The target is a bacterial toxin, or possibly one domain of it, and the binder is a nanobody. The site on the toxin spans a helix end, the loop that follows and neighbouring strands, mixing exposed hydrophobic side chains with acidic ones. Every structure and outcome here is computed, and none rests on a binding measurement.

Target sequence: MDYYKWNKEKNERLKTERGISFEQLTMHVERGDLLDIVTHSNQSKYPNQQVLVVEINNYVYLVPFIENENGKFLKTIIPSRKATRNYLGGKNGKNDTR

Starting nanobody: EVQLVESGGGLVQTGGSLRLSCTASGSLLLRYASGWYRQVPGTQYELVAGITGSGRIRYEDSVKGRFTISRDNAKNTLYLQMNSLKPEDTGMYYCAGADPRLLRKSWGQGTQVTVSS

Backbone model:
Amino acid sequence: MDYYKWNKEKNERLKTERGISFEQLTMHVERGDLLDIVTHSNQSKYPNQQVLVVEINNYVYLVPFIENENGKFLKTIIPSRKATRNYLGGKNGKNDTR
Amino acid sequence: EVQLVESGGGLVQTGGSLRLSCTASGSLLLRYASGWYRQVPGTQYELVAGITGSGRIRYEDSVKGRFTISRDNAKNTLYLQMNSLKPEDTGMYYCAGADPRLLRKSWGQGTQVTVSS
């Protein structure tokens, strides 16, 4: 009933630049690697945005998304050193370089 | 629809203990990332204790060493053992879980904890 959606060109850039795709991200969510769902910190600028907190290969990714009548629109995939430290205990995180 | 039901709150003196329970009826929601949150009136919700699907546990600094989160998957129940309670621990306590199918955080209705001097 609810479907994942995303911009196809953004997805290709994520694959090329970061080696990760929305398809891989959603597979991990469905496998139970969703660690949290949080509200976007800037609600005045992004009032309808929430953020998926997802573990992939011992690293944490933040995925801003919006929900509308057509489903869940995933905006991007952001690797996060801070979230990796906060959710996985720090010693399991990657180095600071991307 | 998932129903999260908290219990175990109440009035207790400083230094006392309470054990909170949260049961998910009709769902395995609490086998995923879940936790206990609290709100002191006039403040934002804050995580008290969290547990991931893999069982990793984290605590807010002010409760570390006093509170213990645990989970019983066979009973679909999440627990919070609260020891050495302080007046600052007073607030409404909520159980929550991140639903990977709905992509929503599901919340219980809360249970009041009041710690008297």
């Amino acid at each position: 009933m609810d479907y994942y959606k995303w911009n196809k060109e953004k997805n290709e850039r994520l694959k090329t630049e970061r080696g990760i795709s929305f398809e891989q991200l959603t597979m991990h969510v469905e496998r139970g690697d969703l660690l949290d769902i949080v509200t976007h910190s800037n609600q005045s600028k992004y009032p309808n945005q929430q953020v998926l907190v997802v573990e992939i290969n011992n690293y944490v990714y933040l995925v801003p998304f919006i929900e509308n009548e057509n489903g869940k629109f995933l905006k991007t995939i952001i690797p996060s050193r801070k979230a990796t430290r906060n959710y996985l205990g720090g010693k399991n995180g990657k180095n600071d370089t991307r | 629809e998932v129903q999260l039901v908290e219990s175990g709150g109440g009035l207790v003196q400083t230094g006392g203990s309470l054990r909170l329970s949260c049961t998910a009826s009709g769902s395995l929601l609490l086998r995923y990332a879940s936790g206990w949150y609290r709100q002191v009136p006039g403040t934002q919700y804050e995580l008290v204790a969290g547990i991931t699907g893999s069982g990793r546990i984290r605590y807010e600094d002010s409760v570390k060493g006093r509170f213990t989160i645990s989970r019983d998957n066979a009973k679909n129940t999440l627990y919070l053992q609260m020891n050495s309670l302080k007046p600052e621990d007073t607030g409404m306590y909520y159980c929550a879980g991140a639903d990977p199918r709905l992509l929503r955080k599901s919340w219980g209705q809360g249970t009041q904890v009041t710690v008297s001097s």

Numbering runs sequentially along each chain and follows no antibody scheme. Initially, the nanobody's CDR1 and CDR2 loops rest on toxin Gly32 and Leu35, with CDR2 also reaching Glu55, Tyr87 and Leu88. CDR3 stretches from toxin Asp36 to Tyr4 and Lys72. Each candidate carries substitutions in the nanobody and is compared with the parent sequence, the best design so far.

## Candidate 1

What does p.Tyr32Glu/p.Arg104Thr do? Predicted affinity falls. Binder Tyr32 lies against toxin Gly32, which glutamate hardly reaches, while position 104 only grazes toxin Ile37 either way. Losing the ring's packing and adding negative charge near an acidic surface may outweigh the backbone hydrogen bonds gained elsewhere.

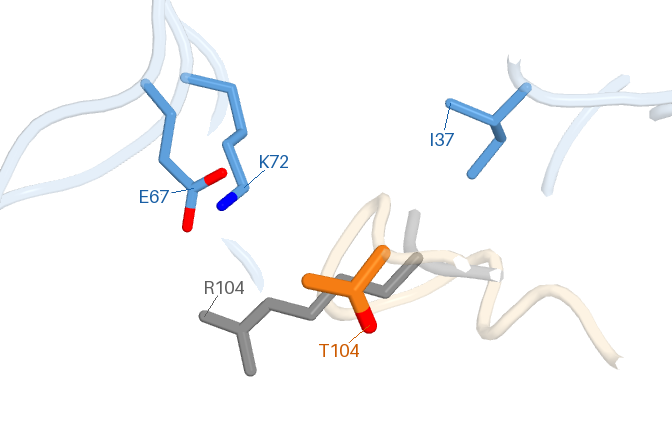
Binder p.Arg104Thr near toxin Ile37, Glu67 and Lys72, with the old side chain gray, the new one orange and toxin residues blue. The close-ups each come from a single predicted structure, whose polar contacts are dashed; the description keeps to bonds found in a majority of the models.

## Candidate 2

How does p.Tyr32Pro/p.Ala98Ile/p.Leu103Phe fare? It scores below the parent sequence. Binder Pro32 still touches toxin Gly32, while Ile98 adds contact with toxin Leu35 and Phe103 with toxin Phe65. But the nanobody shifts, giving up packing on toxin Val29 and a hydrogen bond to Lys72, perhaps to make room for the extra bulk.

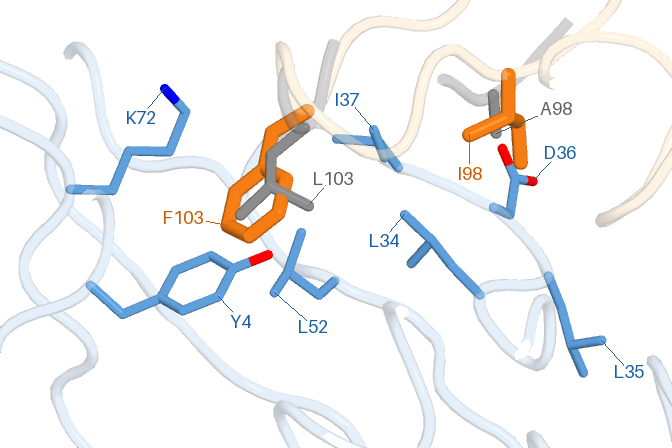
Binder p.Leu103Phe/p.Ala98Ile with toxin Tyr4, Leu35, Asp36 and Leu52.

## Candidate 3

What follows from p.Thr52Pro/p.Leu102Glu/p.Leu103Thr? Predicted affinity rises, and this becomes the parent sequence. Binder Leu103 lay against toxin Tyr4, Leu52 and Lys72; in a shifted pose, Thr103 hydrogen-bonds to toxin Glu67, a natural partner for a hydroxyl. Binder Glu102 keeps the backbone bond to toxin Lys72, whose charge may suit it. Binder Pro52 loosens contact with toxin Leu35, but nearby Ser54 gains bonds to toxin Gly32 and Asp33.

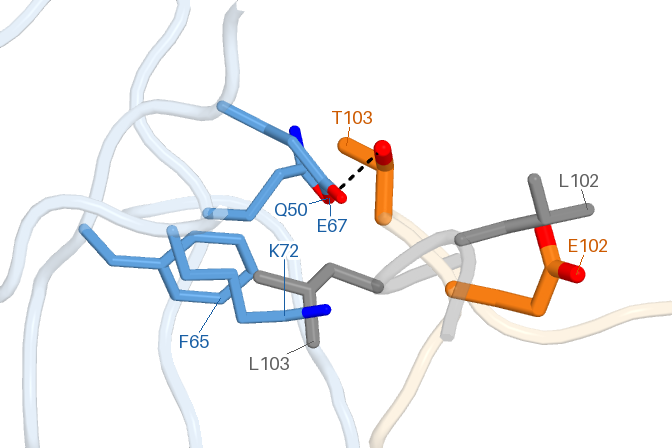
Binder p.Leu103Thr/p.Leu102Glu with toxin Glu67 and Lys72, the old binder laid onto the new pose.

## Candidate 4

Where does p.Ile57Thr/p.Glu102Arg/p.Thr103Leu land? Far below the parent sequence. Binder Leu103 trades the bonds to toxin Glu67 for the hydrophobic patch around toxin Tyr4, and Arg102 loses the bond to toxin Lys72, possibly through charge repulsion. The pose moves and binder Ser54 loses its bonds too. Position 57 makes no lasting contact.

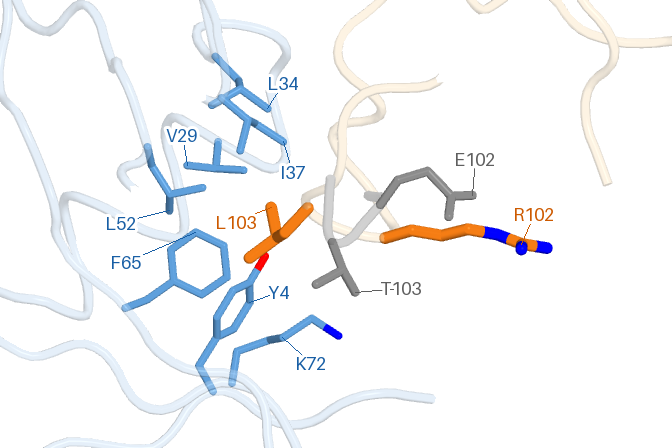
Binder p.Thr103Leu/p.Glu102Arg with toxin Tyr4, Phe65 and Lys72, the old binder laid onto the new pose.

## Candidate 5

And p.Arg56Lys/p.Ile57Thr? It scores above the parent sequence and replaces it. Binder Arg56 had come to merely brush toxin Asn58, whereas Lys56 forms a salt bridge with toxin Glu55. Since Thr57 stays clear of the toxin, that charge pairing is the likelier cause, though other contacts come and go.

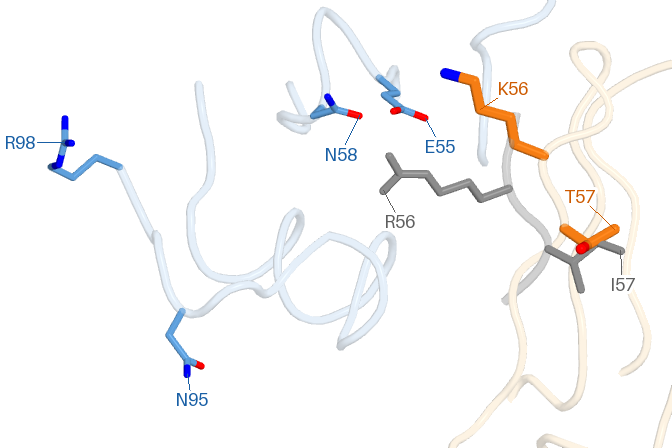
Binder p.Arg56Lys/p.Ile57Thr with toxin Glu55 and Asn58.

## Candidate 6

What comes of p.Ser54Asn/p.Arg58Pro/p.Asp99Ser? Predicted affinity falls sharply, and no reliable binding arrangement emerges. In the parent sequence, Ser54 bonds to toxin Gly32, Arg58 holds toxin Tyr87 and Asp99 is marginal. Proline cannot supply arginine's side-chain hydrogen bond and may distort the backbone, making it a plausible cause.

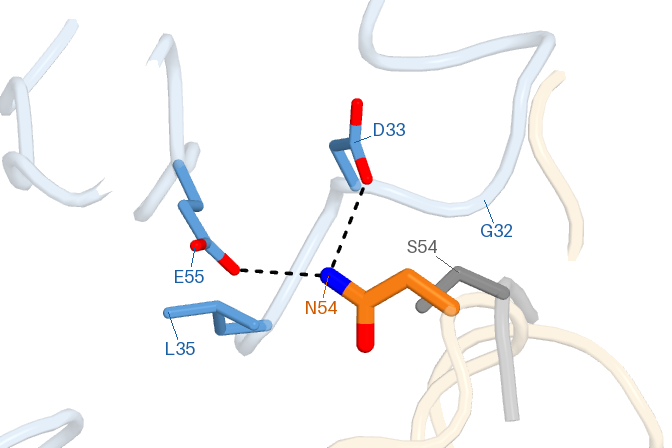
Binder p.Ser54Asn with toxin Gly32, Asp33 and Leu35.

## Candidate 7

How does p.Pro52Thr/p.Lys56Arg/p.Glu102Leu/p.Thr103Leu compare? It scores below the parent sequence. These starting residues preserve contact with toxin Leu35 and Glu55, but binder positions 102 and 103 lose their hydrogen bonds to toxin Lys72 and Glu67. The shifted CDR2 also releases the backbone of toxin Gly32. A new salt bridge from binder Arg104 to toxin Glu67 apparently cannot compensate.

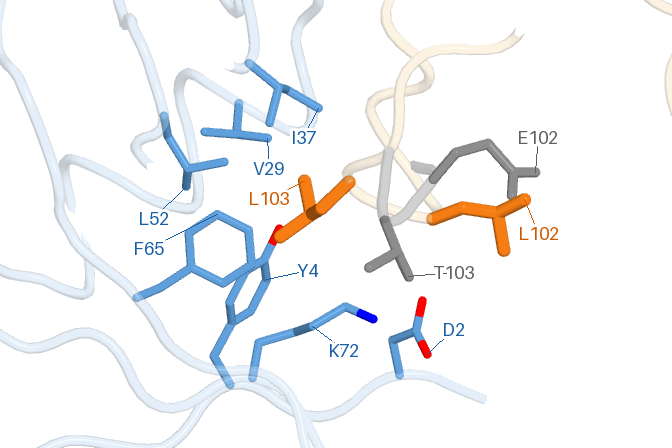
Binder p.Thr103Leu/p.Glu102Leu with toxin Tyr4, Leu52 and Lys72, the old binder laid onto the new pose.

## Candidate 8

What about p.Lys56Arg/p.Thr103Leu alone? The drop in predicted affinity is large. Binder Arg56 keeps the bridge to toxin Glu55, so suspicion falls on Leu103, which leaves toxin Glu67 for Tyr4, Leu52, Phe65 and Lys72 as the pose shifts. Touching more hydrophobic surface need not improve a design.

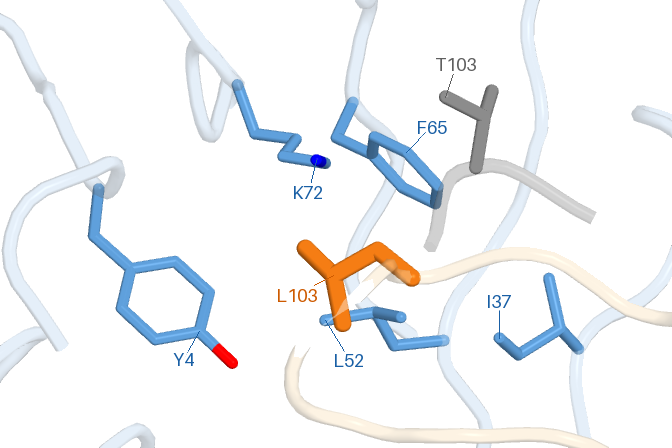
Binder p.Thr103Leu with toxin Tyr4, Leu52 and Phe65, the old binder laid onto the new pose.

## Candidate 9

What happens with p.Ala98Gly/p.Glu102Arg/p.Thr103Leu? It scores far below the parent sequence, with no trustworthy placement on the toxin. Besides the CDR3 changes seen in candidate 4, it removes the methyl group with which binder Ala98 meets toxin Asp36 and Ile37. Glycine may also loosen the loop.

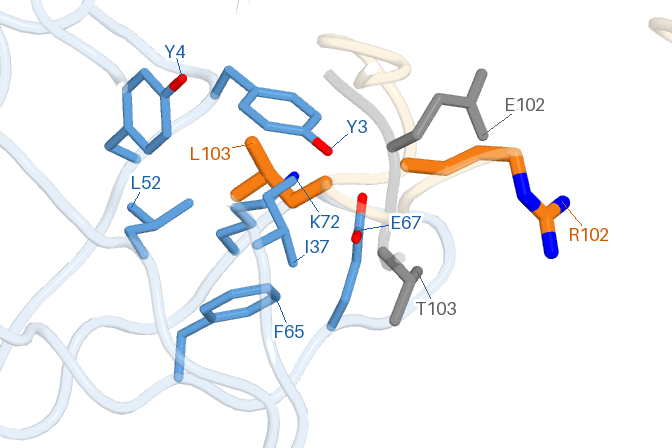
Binder p.Thr103Leu/p.Glu102Arg with toxin Glu67 and Lys72, the variant laid onto the earlier pose.

## Candidate 10

Does p.Leu30Lys/p.Ser34Met/p.Gly53Ala/p.Asp99Asn change the picture? Predicted affinity rises, giving a new parent sequence. Binder Ala53 packs against toxin Gly32 where glycine made a backbone bond, and framework Leu47 now reaches toxin Tyr87. Binder positions 30 and 34 stay off the interface, and 99 only skims it. The contacts offer no clear explanation, though a more positive nanobody may suit this acidic site.

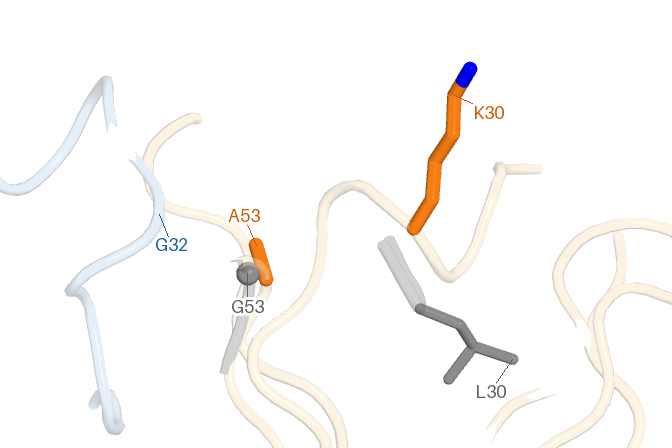
Binder p.Gly53Ala/p.Leu30Lys with toxin Gly32.

## Candidate 11

How is p.Ser54Tyr/p.Arg58Lys/p.Pro100Gly/p.Arg101Pro received? It scores far lower, and its position is uncertain. In the parent sequence, Pro100 sits on toxin Val29 and Leu34, and Arg101 engages toxin Tyr3 and Glu30. Replacing both probably reshapes CDR3, but binder Ser54 at toxin Gly32 and Arg58 at toxin Glu55 change too.

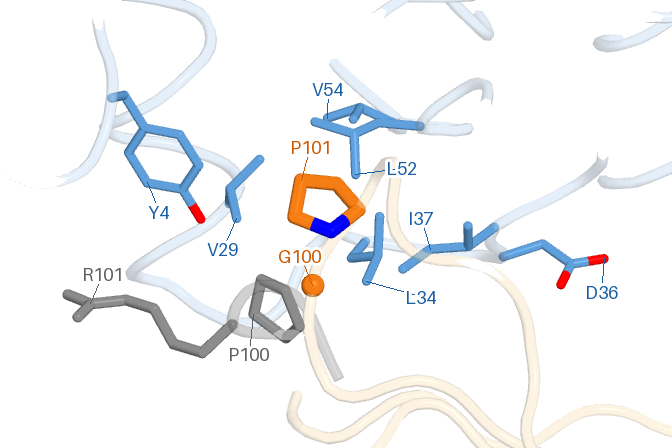
Binder p.Arg101Pro/p.Pro100Gly with toxin Tyr4, Val29 and Leu34, the variant laid onto the earlier pose.

## Candidate 12

What is the effect of p.Lys56Leu/p.Thr103Ile? Predicted affinity falls steeply. Binder Leu56 gives up toxin Glu55 and Asn58 to rest on toxin Lys91, and the pose moves. Binder Ile103 is branched like threonine and still touches toxin Glu67, but has no hydroxyl to bond with it. Both polar losses probably matter.

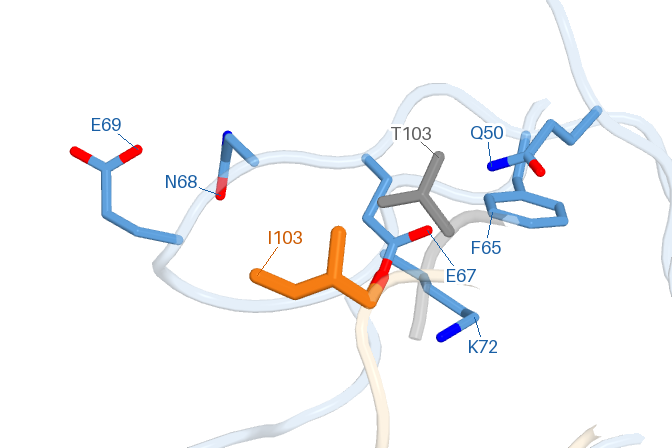
Binder p.Thr103Ile with toxin Phe65, Glu67 and Lys72.

## Candidate 13

Where does p.Pro52Gln/p.Ser54Asn stand? About level with the parent sequence, which is retained. Binder Gln52 keeps toxin Leu35 and adds a hydrogen bond to toxin Glu55; Asn54 keeps toxin Gly32 and adds one to Asp33. Such exposed bonds may gain little over bonds to water, and binder Leu47 loses toxin Tyr87.

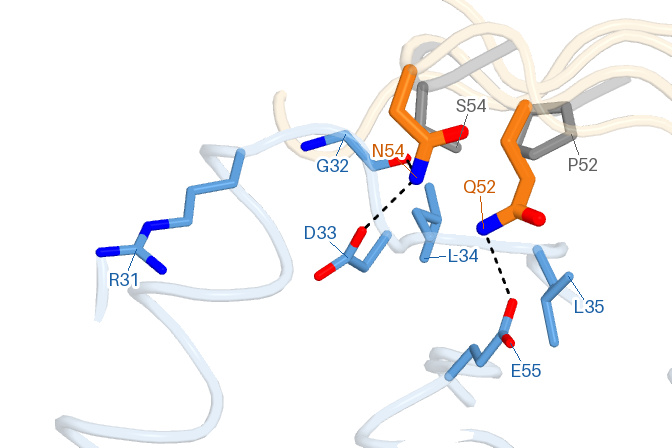
Binder p.Ser54Asn/p.Pro52Gln with toxin Gly32, Asp33, Leu35 and Glu55.

## Candidate 14

What does p.Ser54Asp/p.Ala98Val/p.Pro100Ala/p.Glu102Leu bring? A large fall in predicted affinity, with no dependable model of the complex. Binder Asp54 might repel toxin Asp33, Val98 might crowd toxin Asp36 and Ile37, and Ala100 lacks the ring that covered toxin Val29. Leu102 also removes a negative charge beside toxin Lys72. Their effects cannot be separated.

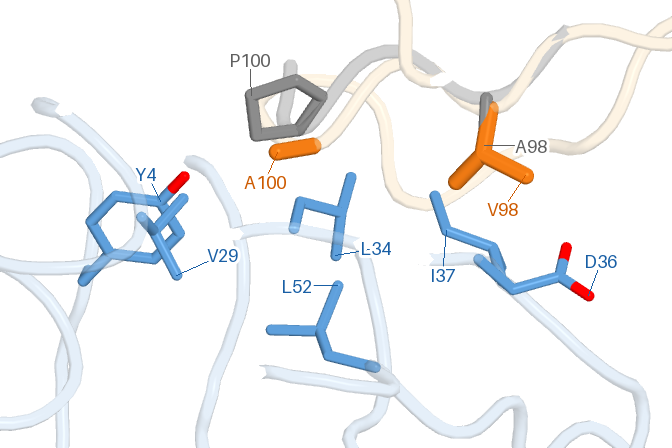
Binder p.Pro100Ala/p.Ala98Val with toxin Val29, Leu34 and Asp36, the variant laid onto the earlier pose.

## Candidate 15

How does p.Ala33Leu/p.Arg58Tyr/p.Arg101Trp turn out? It scores far below the parent sequence and docks differently. Binder Leu33 moves from toxin Leu35 to Asn86 and Tyr87, Tyr58 lands on toxin Lys91, and Trp101 lies around toxin His40 and Gln50. The arginines' salt bridges to toxin Glu55 and Glu30 are gone, suggesting that they help orient the nanobody.

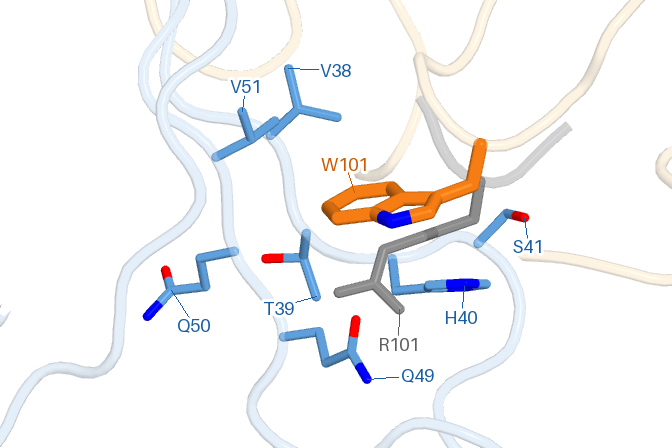
Binder p.Arg101Trp with toxin Thr39, His40 and Gln50, the old binder laid onto the new pose.

## Candidate 16

And p.Arg104Leu/p.Lys105Ile? Predicted affinity drops heavily, and the docking becomes unreliable. In the parent sequence, Arg104 leans on toxin Gln50 and Lys105 pairs with toxin Asp36. Hydrophobic replacements cannot balance that acidic group, which may explain the loss.

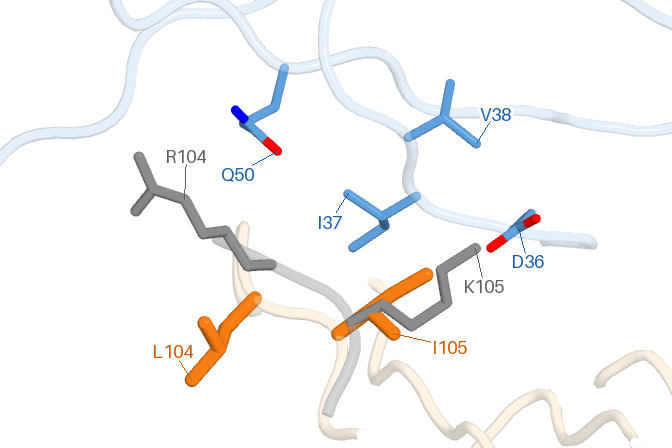
Binder p.Lys105Ile/p.Arg104Leu with toxin Asp36 and Gln50, the variant laid onto the earlier pose.

## Candidate 17

What results from p.Ala53Glu/p.Ala98Thr/p.Arg101Gly? It falls far below the parent sequence, without a convincing pose. Larger polar groups replace the alanines that fit against toxin Gly32 and Asp36, and binder Gly101 has no side chain for toxin Tyr3 or Glu30. Crowding and lost charge pairing could both contribute.

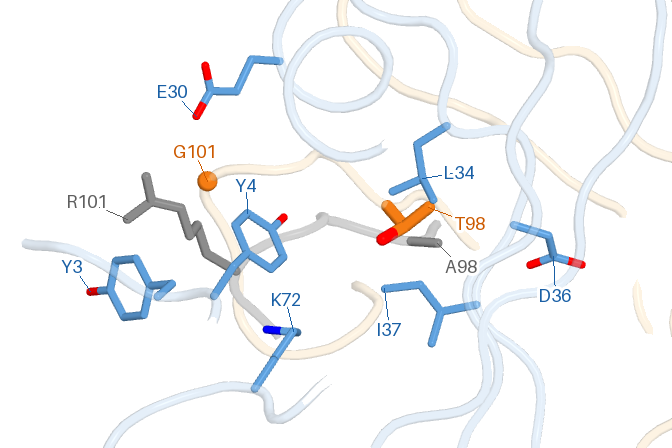
Binder p.Ala98Thr/p.Arg101Gly with toxin Tyr3, Glu30, Asp36 and Ile37.

## Candidate 18

How does p.Ala53Gly/p.Thr103Leu score? Below the parent sequence. Binder Gly53 swaps packing on toxin Gly32 for a backbone bond, while Leu103 exchanges toxin Glu67 for the patch around Tyr4. Binder Arg104 picks up toxin Glu67, but Arg58 loses toxin Glu55 and Pro100 loses toxin Leu34 and Lys72, an apparently poor trade.

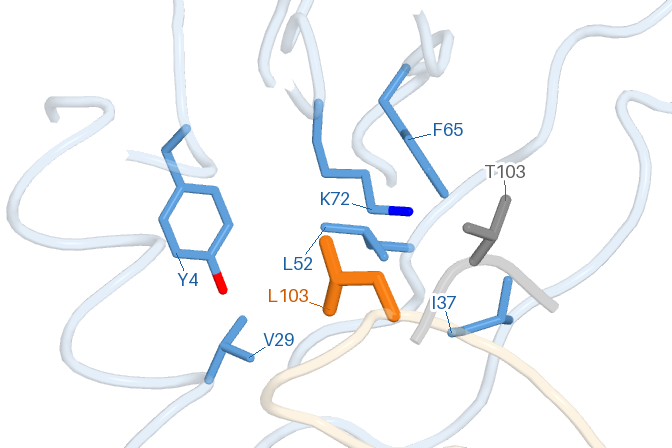
Binder p.Thr103Leu with toxin Tyr4, Phe65 and Lys72, the old binder laid onto the new pose.

## Candidate 19

What does p.Met34Ser/p.Pro52Thr/p.Asn99Ser/p.Thr103Leu do? Predicted affinity falls a long way. Contacts at binder positions 34, 52 and 99 hardly change, but Leu103 again abandons toxin Glu67 for Tyr4, Leu52 and Lys72. In the shifted pose, binder Arg104 reaches toxin Glu67 at the price of approaching the like-charged Lys72, and binder Arg58 loses toxin Glu55.

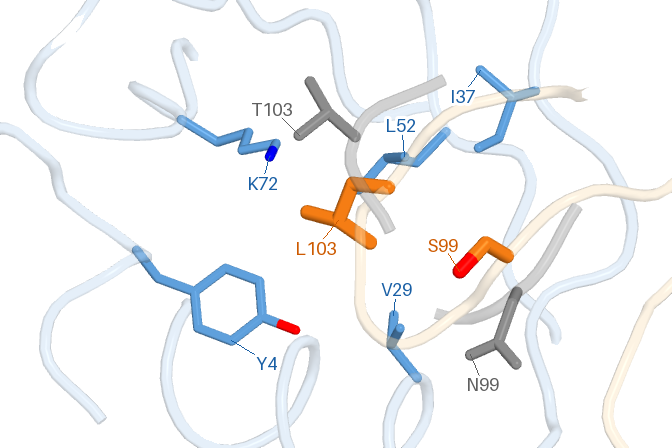
Binder p.Thr103Leu/p.Asn99Ser with toxin Tyr4, Ile37 and Lys72, the old binder laid onto the new pose.

## What the toxin asks of a binder

The best design is candidate 10, which also carries the substitutions of candidates 3 and 5. It scores far above the starting nanobody, and its interface is predicted with confidence.

Final nanobody: EVQLVESGGGLVQTGGSLRLSCTASGSLLKRYAMGWYRQVPGTQYELVAGIPASGKTRYEDSVKGRFTISRDNAKNTLYLQMNSLKPEDTGMYYCAGANPRETRKSWGQGTQVTVSS

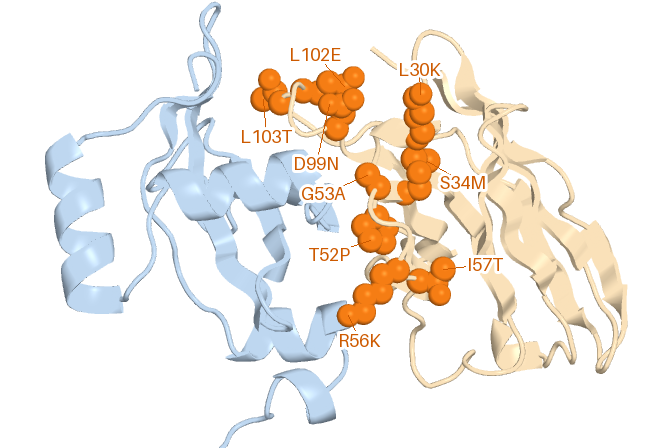
The final complex, with the toxin pale blue, the nanobody pale orange and side chains that differ from the start as orange spheres.

The predictions favor positive side chains facing the toxin's acids: binder Lys56 and Arg58 at Glu55, Arg101 at Glu30, and Lys105 at Asp36. They also favor a small hydrogen-bonding residue, binder Thr103, at toxin Glu67, with Glu102 beside it bonding through its backbone to toxin Lys72.

Between these anchors, compact side chains are preferred: binder Ala33 and Pro52 on toxin Leu35, Ala53 and Ser54 on toxin Gly32, Ala98 on toxin Asp36 and Ile37, and Pro100 on toxin Val29 and Leu34. Glutamine at binder position 52 and asparagine at 54 are tolerated together.

The predictions disfavor a hydrophobic residue at binder position 103, removing the positive anchors, and replacing Ala98 or Pro100. Because every candidate combines substitutions, these preferences are inferred from patterns, and the most often repeated is threonine over leucine at 103.